The target is a CinA family protein from Alphaproteobacteria.

Target sequence: MSAQEILDLARAEGVMIATAESCTGGMVAVALTDMPGSSHVLERGFVTYSNNAKKEDLDVTPESLSTYGAVSEQVAREMAEGALAHSHADLSVSVTGIAGPGASEHKPEGRVCFGLARKGFRTVTETRDFGAQGRDNVRRLSRDHALALLKRALT

Starting binder: DDDEDEEEERELKWIRFQLEILAENAARAKAIDPDGEEARSYLRLYREYAREYRRKLRRYERKRQ

Here is the predicted structure of the unmutated complex.
Amino acid sequence: MSAQEILDLARAEGVMIATAESCTGGMVAVALTDMPGSSHVLERGFVTYSNNAKKEDLDVTPESLSTYGAVSEQVAREMAEGALAHSHADLSVSVTGIAGPGASEHKPEGRVCFGLARKGFRTVTETRDFGAQGRDNVRRLSRDHALALLKRALT
Amino acid sequence: DDDEDEEEERELKWIRFQLEILAENAARAKAIDPDGEEARSYLRLYREYAREYRRKLRRYERKRQ
Repeated sequence: MSAQEILDLARAEGVMIATAESCTGGMVAVALTDMPGSSHVLERGFVTYSNNAKKEDLDVTPESLSTYGAVSEQVAREMAEGALAHSHADLSVSVTGIAGPGASEHKPEGRVCFGLARKGFRTVTETRDFGAQGRDNVRRLSRDHALALLKRALT
Repeated sequence: DDDEDEEEERELKWIRFQLEILAENAARAKAIDPDGEEARSYLRLYREYAREYRRKLRRYERKRQ
């Protein structure tokens, strides 16, 4: 687990982090807060499990949800940017995906979209198809990938 | 000036990070559908951001000479 490295890197650069989680349910924030000193780095976490929460808390547009669905790079982008806009963070990671069981939105089980937003820069997005690994495994893979993206963004 | 240099360095690092992700996205899209529009879209963005990166890097290096 590289959560300690993320905290060390963020603290060294004076970067505060926010999380915007859907399918992971808070697991990314938990991973970050498990480490001592996390209060110097984690500014806040959003758990927007419903589309209403995404719209209300993170300003995800009804148009993007209707056009692309919640599991899309467009919604992941908007979630990450919304997390920055509604916090004092400098860097945010978003996670929205299909943990299963089964497919959703005409998309396969295990598809997860990520966003990385940084104040003043273009948001980075990514889609990963982890496969039908089972709900617990997809959630853990998503958590670990979000942490890896944060680490890469800080190095 | 020190703050300006640090900001420029952060910007260059971020664009490089974007380029890495776009290349990885393009590779995954090509593995699914080599002639697909998704792969072509990622590559168009990659080329655009690579040109931006080169321009900004040259500007940054000139300031240090």

Every structure and outcome here is a computed prediction of the interface, and none has been checked by experiment.

How does E24D rate in the prediction: better binder, worse binder, or equivalent? Binder Glu24, on the first helix, forms a salt bridge with target Arg152 but also lies near the like charge of Glu126. The answer is roughly equivalent. The shorter Asp24 only grazes Arg152, which suggests that this bridge contributes little overall. The starting design remains the incumbent, the best so far.

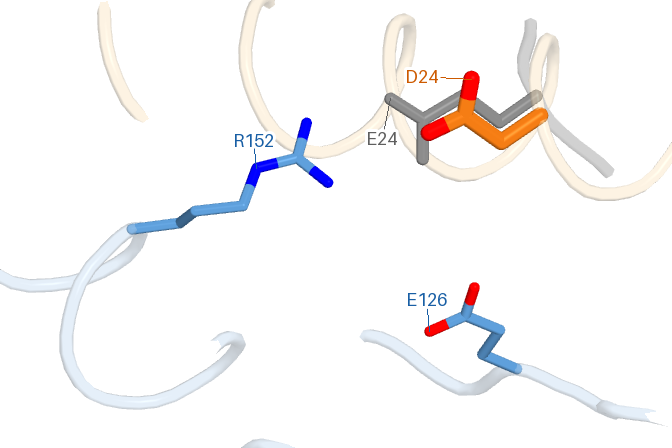
E24D near target Glu126 and Arg152, with the old side chain in gray, the new one in orange and target residues in blue. Throughout, dashed lines are the polar contacts of just the one model drawn; the discussion ignores those that don't recur across predictions.

Is predicted binding worse or better with F17A and E24L? Binder Phe17 rests against target Leu116, Val124, Arg152 and Ala153, while Glu24 pairs with Arg152. Far worse, and both edits are dropped. No reliable pose emerges. Stripping a large ring from a mostly nonpolar patch is a plausible cause, though the two edits cannot be separated here.

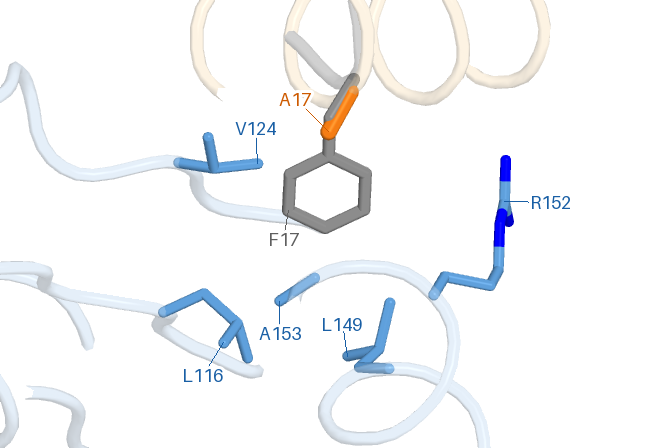
F17A overlaid on the earlier pose, with target Leu116, Val124, Leu149, Arg152 and Ala153.

What happens to binding in the R28K mutant? Binder Arg28, further along the first helix, bridges to target Glu126 and lies against Arg128 despite their matching charges. Predicted binding goes down, so arginine stays. Lys28 loses the bridge and the packing but is still near Arg128, so it may pay for the repulsion with nothing in return.

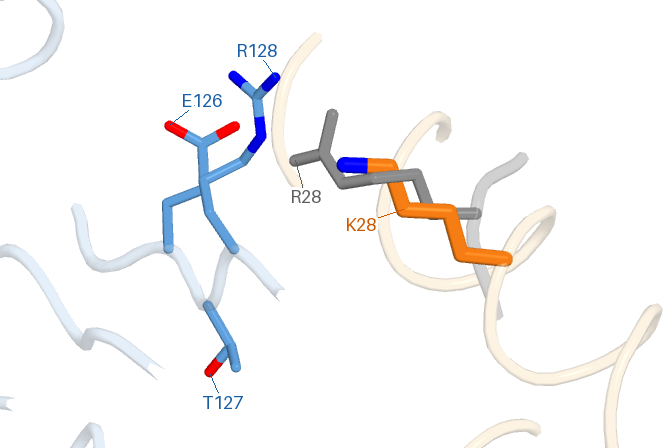
R28K with target Glu126, Thr127 and Arg128.

Is binding enhanced by R10L? Binder Arg10, early in the first helix, just brushes target Phe121. Yes, the prediction improves, and this mutant becomes the incumbent. Leu10 settles against both Phe121 and target Arg118. A nonpolar side chain probably suits the aromatic ring and the arginine's hydrocarbon stem, and it also removes a positive charge from Arg118's neighborhood.

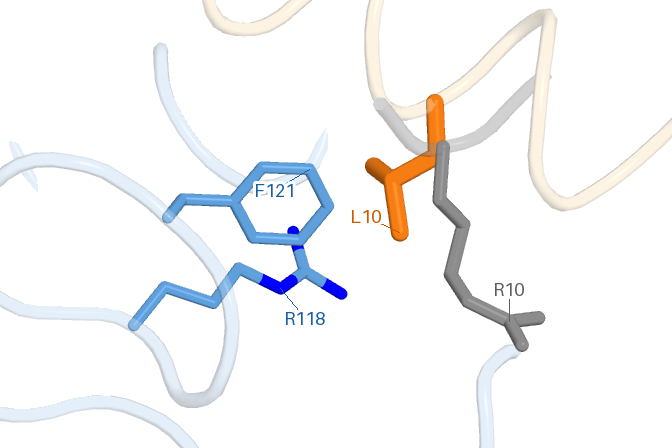
R10L with target Arg118 and Phe121.

Suppose R28L and Y49L are introduced together. What happens to binding? In the new incumbent, binder Arg28 bridges to target Asp129, hydrogen-bonds to the Thr127 backbone and packs against Thr127 and Arg128. Binder Tyr49, on the second helix, both packs against and hydrogen-bonds to target Arg122. Binding is predicted to weaken sharply, and neither edit is kept. Leu28 retains only the Arg128 packing, and Leu49 hardly reaches Arg122. Binder Gln18 also loses its hydrogen bonds to Arg122 and the Thr123 backbone. Binder Asn25 gains one to Arg128, but that apparently cannot offset the losses at two sites.

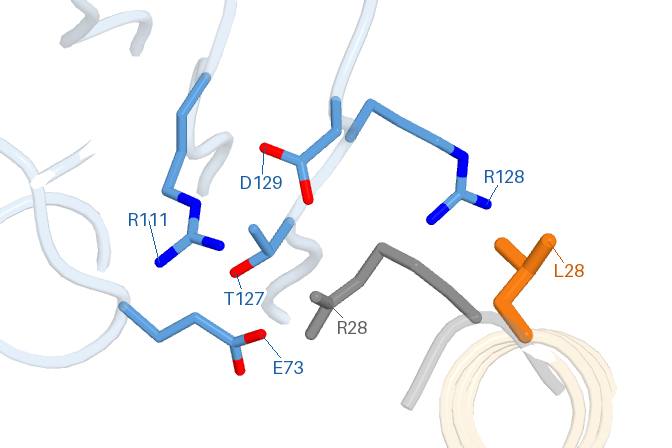
R28L with target Arg111, Thr127, Arg128 and Asp129.

Taken together, do E11Q and F17H give a better, worse or equivalent binder? Binder Glu11 leans on target Phe121, and Phe17 covers the patch around Leu116, Val124, Leu149 and Ala153. The predicted binder is much worse and is set aside. It has no dependable pose. The polar histidine ring may be a poor match for that greasy surface, although E11Q could share the blame.

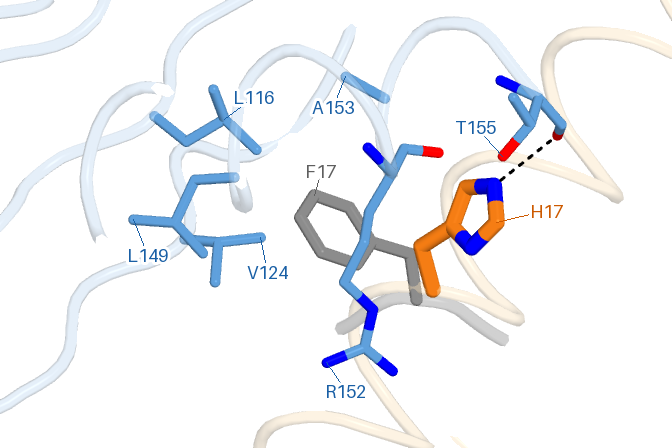
F17H with target Leu116, Val124, Leu149, Arg152 and Ala153.

Is binding worse or better with E11S? Binder Glu11 has only target Phe121 as a partner. Neither: the prediction is about unchanged, and the incumbent stands. Ser11 still touches the ring, so this contact seems to need neither a long side chain nor a charge.

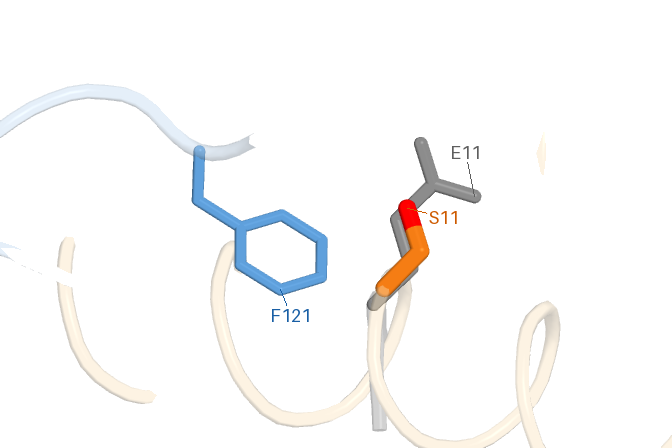
E11S with target Phe121.

What does Y49F do to binding? Binder Tyr49 lays its ring against target Arg122 and adds a hydrogen bond. Predicted binding falls steeply, so tyrosine stays. Phe49 keeps the packing but loses the bond, and binder Gln18 loses both its packing and its hydrogen bond with Arg122. The hydroxyl may help organize the side chains around this arginine. That would also fit the poor showing of the mutant containing Y49L.

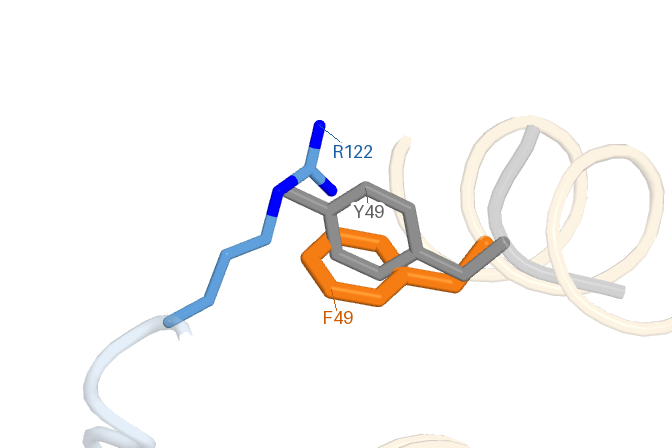
Y49F with target Arg122.

Does W14V enhance binding? Binder Trp14, in the first helix, touches target Leu91, Leu116, Arg118, Phe121, Val124 and Ala153, and hydrogen-bonds to the Arg122 backbone. No, predicted binding is diminished, and the edit is discarded. The binder adopts a different pose, with Val14 against target His145, Leu149 and Arg152. Valine can neither fill the same space nor donate a side-chain hydrogen bond, so tryptophan likely anchors the original arrangement.

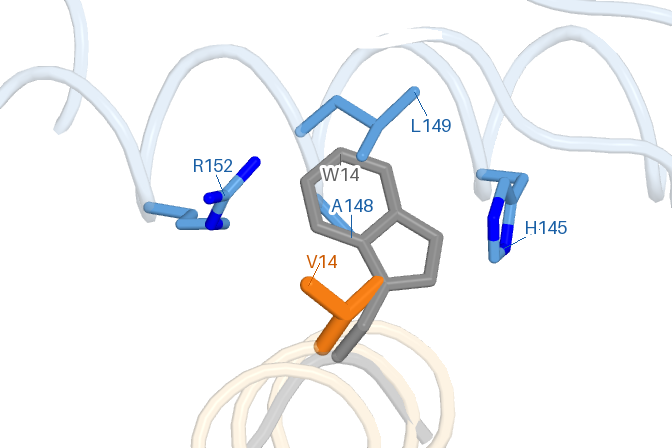
W14V with the old binder overlaid on the new pose, beside target His145, Ala148, Leu149 and Arg152.

If E7Y and Q18E go in together, what happens to binding? Binder Glu7 has no steady partner. Gln18 packs against target Arg122 and Val124 and hydrogen-bonds to Arg122 and the Thr123 backbone. Binding is predicted to improve, making this the incumbent. Tyr7 reaches target Phe121, while Glu18 keeps its packing and forms a salt bridge with Arg122. Binder Lys13 also gains a bridge to target Glu13. Either the aromatic contact or the charge pairing could be responsible. Tyr49 loses its hydrogen bond to Arg122, so that bond is apparently dispensable in this setting.

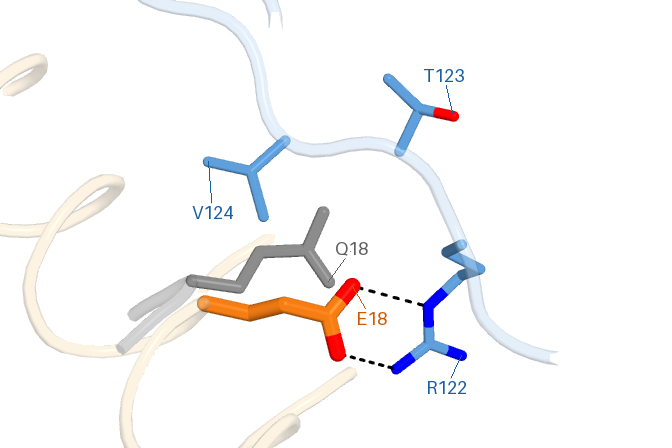
Q18E with target Arg122, Thr123 and Val124.

Is the combination of L10E, F17W, E20K and E24L better, worse or equivalent? Binder Leu10 touches target Arg118 and Phe121, Phe17 occupies its nonpolar patch, and Glu20 and Glu24 both bridge to target Arg152. It is predicted to be worse, and all four edits are dropped. Glu10 gains a bridge to Arg118 and Trp17 still covers the patch, but Lys20 now sets a positive charge beside Arg152, and Leu24 merely skims Glu126. Trading two attractions to Arg152 for a repulsion is a likely cost, though no edit is isolated.

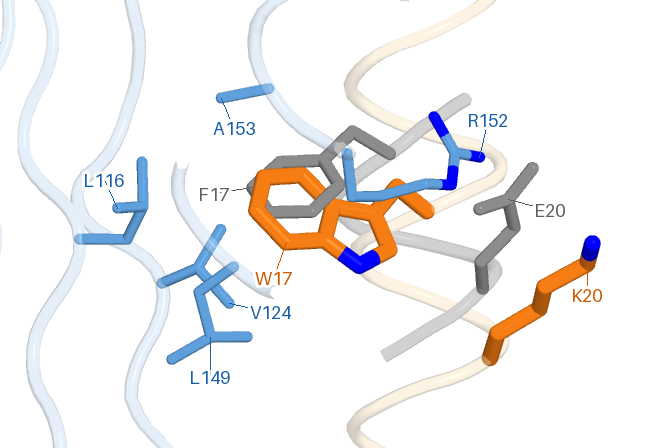
F17W and E20K with target Leu116, Val124, Leu149, Arg152 and Ala153.

With K13R, is binding worse or better? Binder Lys13 bridges to target Glu13 and hydrogen-bonds to the Leu154 backbone. Neither, by the prediction, so the incumbent keeps its lysine. Arg13 makes the same two contacts, suggesting that either positive side chain can serve. A new hydrogen bond from binder Arg16 to the target's Thr155 backbone brings no clear benefit.

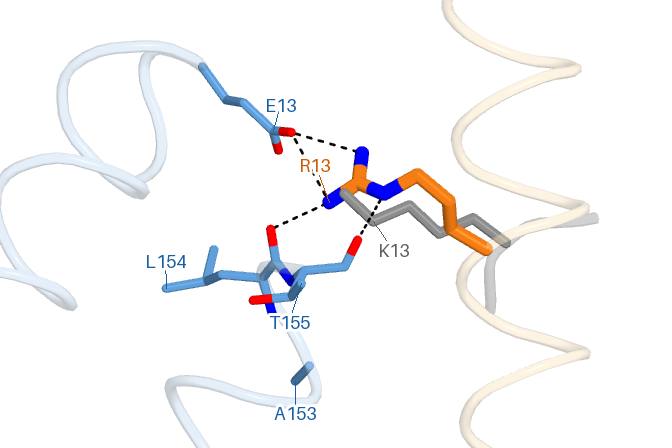
K13R with target Glu13, Ala153, Leu154 and Thr155.

What happens in the mutant carrying F17D, I21Q, E24I and E52W? Binder Phe17 and Ile21 both pack against target Val124. Glu24 bridges to target Arg152, and Glu52, on the second helix, to Arg122. Predicted binding drops a long way, and nothing is carried forward. No trustworthy pose is found. Putting a charge and an amide on a nonpolar surface while removing two salt bridges offers several possible causes.

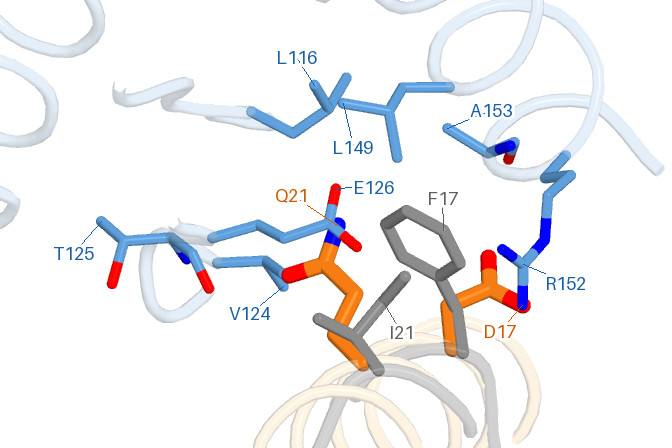
F17D and I21Q overlaid on the earlier pose, with target Leu116, Val124, Glu126, Arg152 and Ala153.

Does E24D enhance binding in the current incumbent? Binder Glu24 still sits between target Arg152 and Glu126. No, predicted binding is essentially unaltered, and glutamate stays. Asp24 gives up the bridge and remains near Glu126, while small gains and losses appear elsewhere. The bridge from position 24 again looks optional.

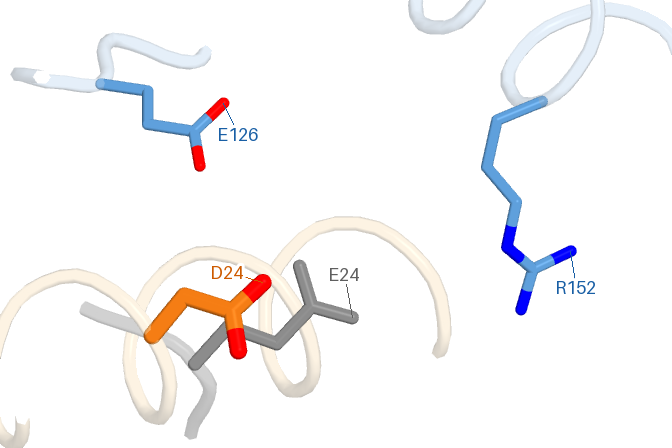
E24D with target Glu126 and Arg152.

Suppose D2A, K13R, R28G and I32A are all introduced. How does binding respond? Binder Asp2 and Ile32 have no steady target contacts. Lys13 pairs with target Glu13, and Arg28 now bridges to Glu126 and packs against Arg128. Little change is predicted, and the incumbent holds. Arg13 keeps the bridge, while Gly28 and both alanines make no lasting contact. So Arg28 is not essential here. Glycine sheds the repulsion from Arg128 that lysine kept, which might explain the contrast with R28K, but the surrounding sequence differs too.

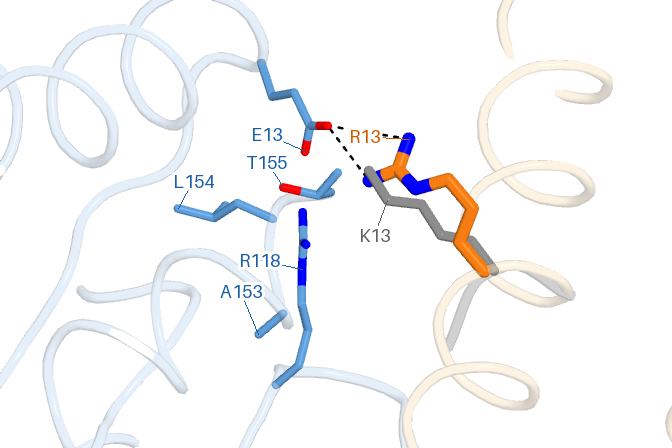
K13R with target Glu13, Arg118, Ala153, Leu154 and Thr155.

How should F17L be judged: better, worse or equivalent? Binder Phe17 spans target Leu116, Val124, Arg152 and Ala153. The prediction is about equivalent, and phenylalanine stays. Leu17 touches only Arg152 and Ala153, yet that seems enough. Since the mutants with alanine, histidine or aspartate here all fared badly, the position may need nonpolar bulk more than an aromatic ring.

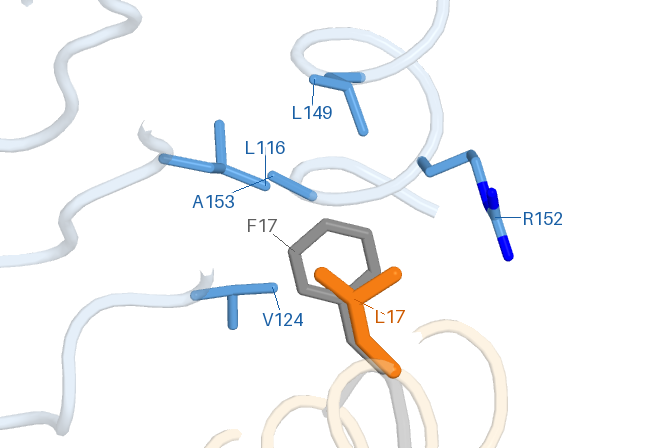
F17L with target Leu116, Val124, Leu149, Arg152 and Ala153.

Is binding worse or better with Y7E, L10A, E18Q and K30E? Binder Tyr7 and Leu10 both touch target Phe121, with Leu10 also on Arg118. Glu18 bridges to target Arg122, and Lys30 has no steady partner. Far worse in the prediction, so the edits are rejected. Glu7 loses contact, Ala10 scarcely reaches Phe121, and Gln18 returns to hydrogen bonding. The mutant undoes the contacts gained at all three positions, which probably accounts for the fall.

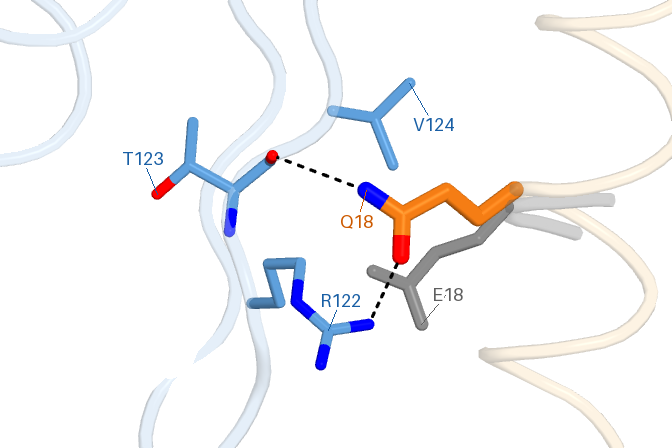
E18Q with target Arg122, Thr123 and Val124.

What happens to binding with D1S, E9K, K13R and A50S? Of these binder residues, only Lys13 steadily touches the target, at Glu13 and the Leu154 backbone. Predicted binding goes up, and all four edits are kept. Arg13 preserves both contacts, though it lies near the like charge of target Arg118, and the other three remain without partners. Elsewhere, binder Phe17 adds target Leu149, Ile21 adds Glu126, and Asn25 bonds to the Thr127 backbone, while Arg28 leaves Glu126 for Asp129. K13R alone made little difference, and the contacts do not clearly explain the gain.

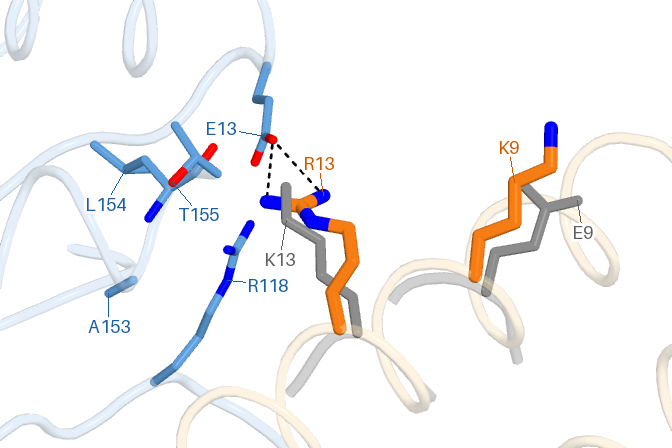
K13R and E9K, with target Glu13, Arg118, Ala153, Leu154 and Thr155.

That mutant is the best overall. It carries D1S, E7Y, E9K, R10L, K13R, Q18E and A50S, has a confidently modelled interface, and is predicted to bind far better than the starting design.

Final binder: SDDEDEYEKLELRWIRFELEILAENAARAKAIDPDGEEARSYLRLYREYSREYRRKLRRYERKRQ

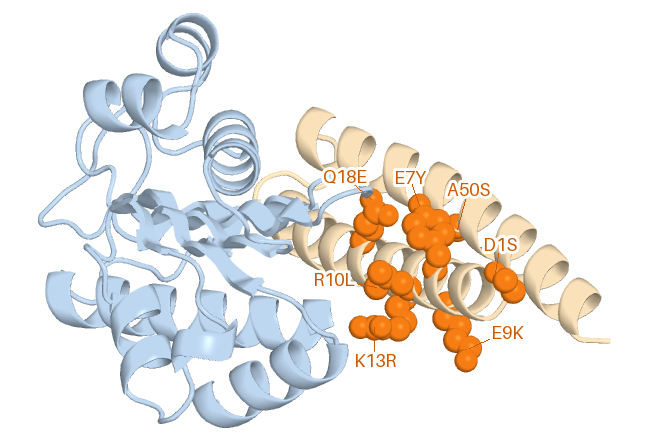
The final complex, with the target in pale blue, the binder in pale orange and side chains that differ from the start as orange spheres.

For this target, the predictions favor a helix with a nonpolar center: tryptophan at binder position 14, and phenylalanine or leucine at 17, over the surface around target Leu116, Val124 and Ala153. Binder Ile21 extends that face. At target Phe121, they favor leucine at position 10 and, less certainly, tyrosine at 7.

Around this center, the favored design matches the target's charges. Binder Glu18 and Glu52 meet Arg122, with Tyr49 alongside. Binder Glu20 meets Arg152, and lysine or arginine at 13 meets target Glu13. Positions 11 and 24 tolerate shorter side chains, while the value of Arg28 depends on context. The predictions argue against shrinking Trp14, replacing Tyr49 or putting lysine at 28. On the weaker evidence of combined edits, they also disfavor small or polar residues at 17 and a positive charge facing Arg152.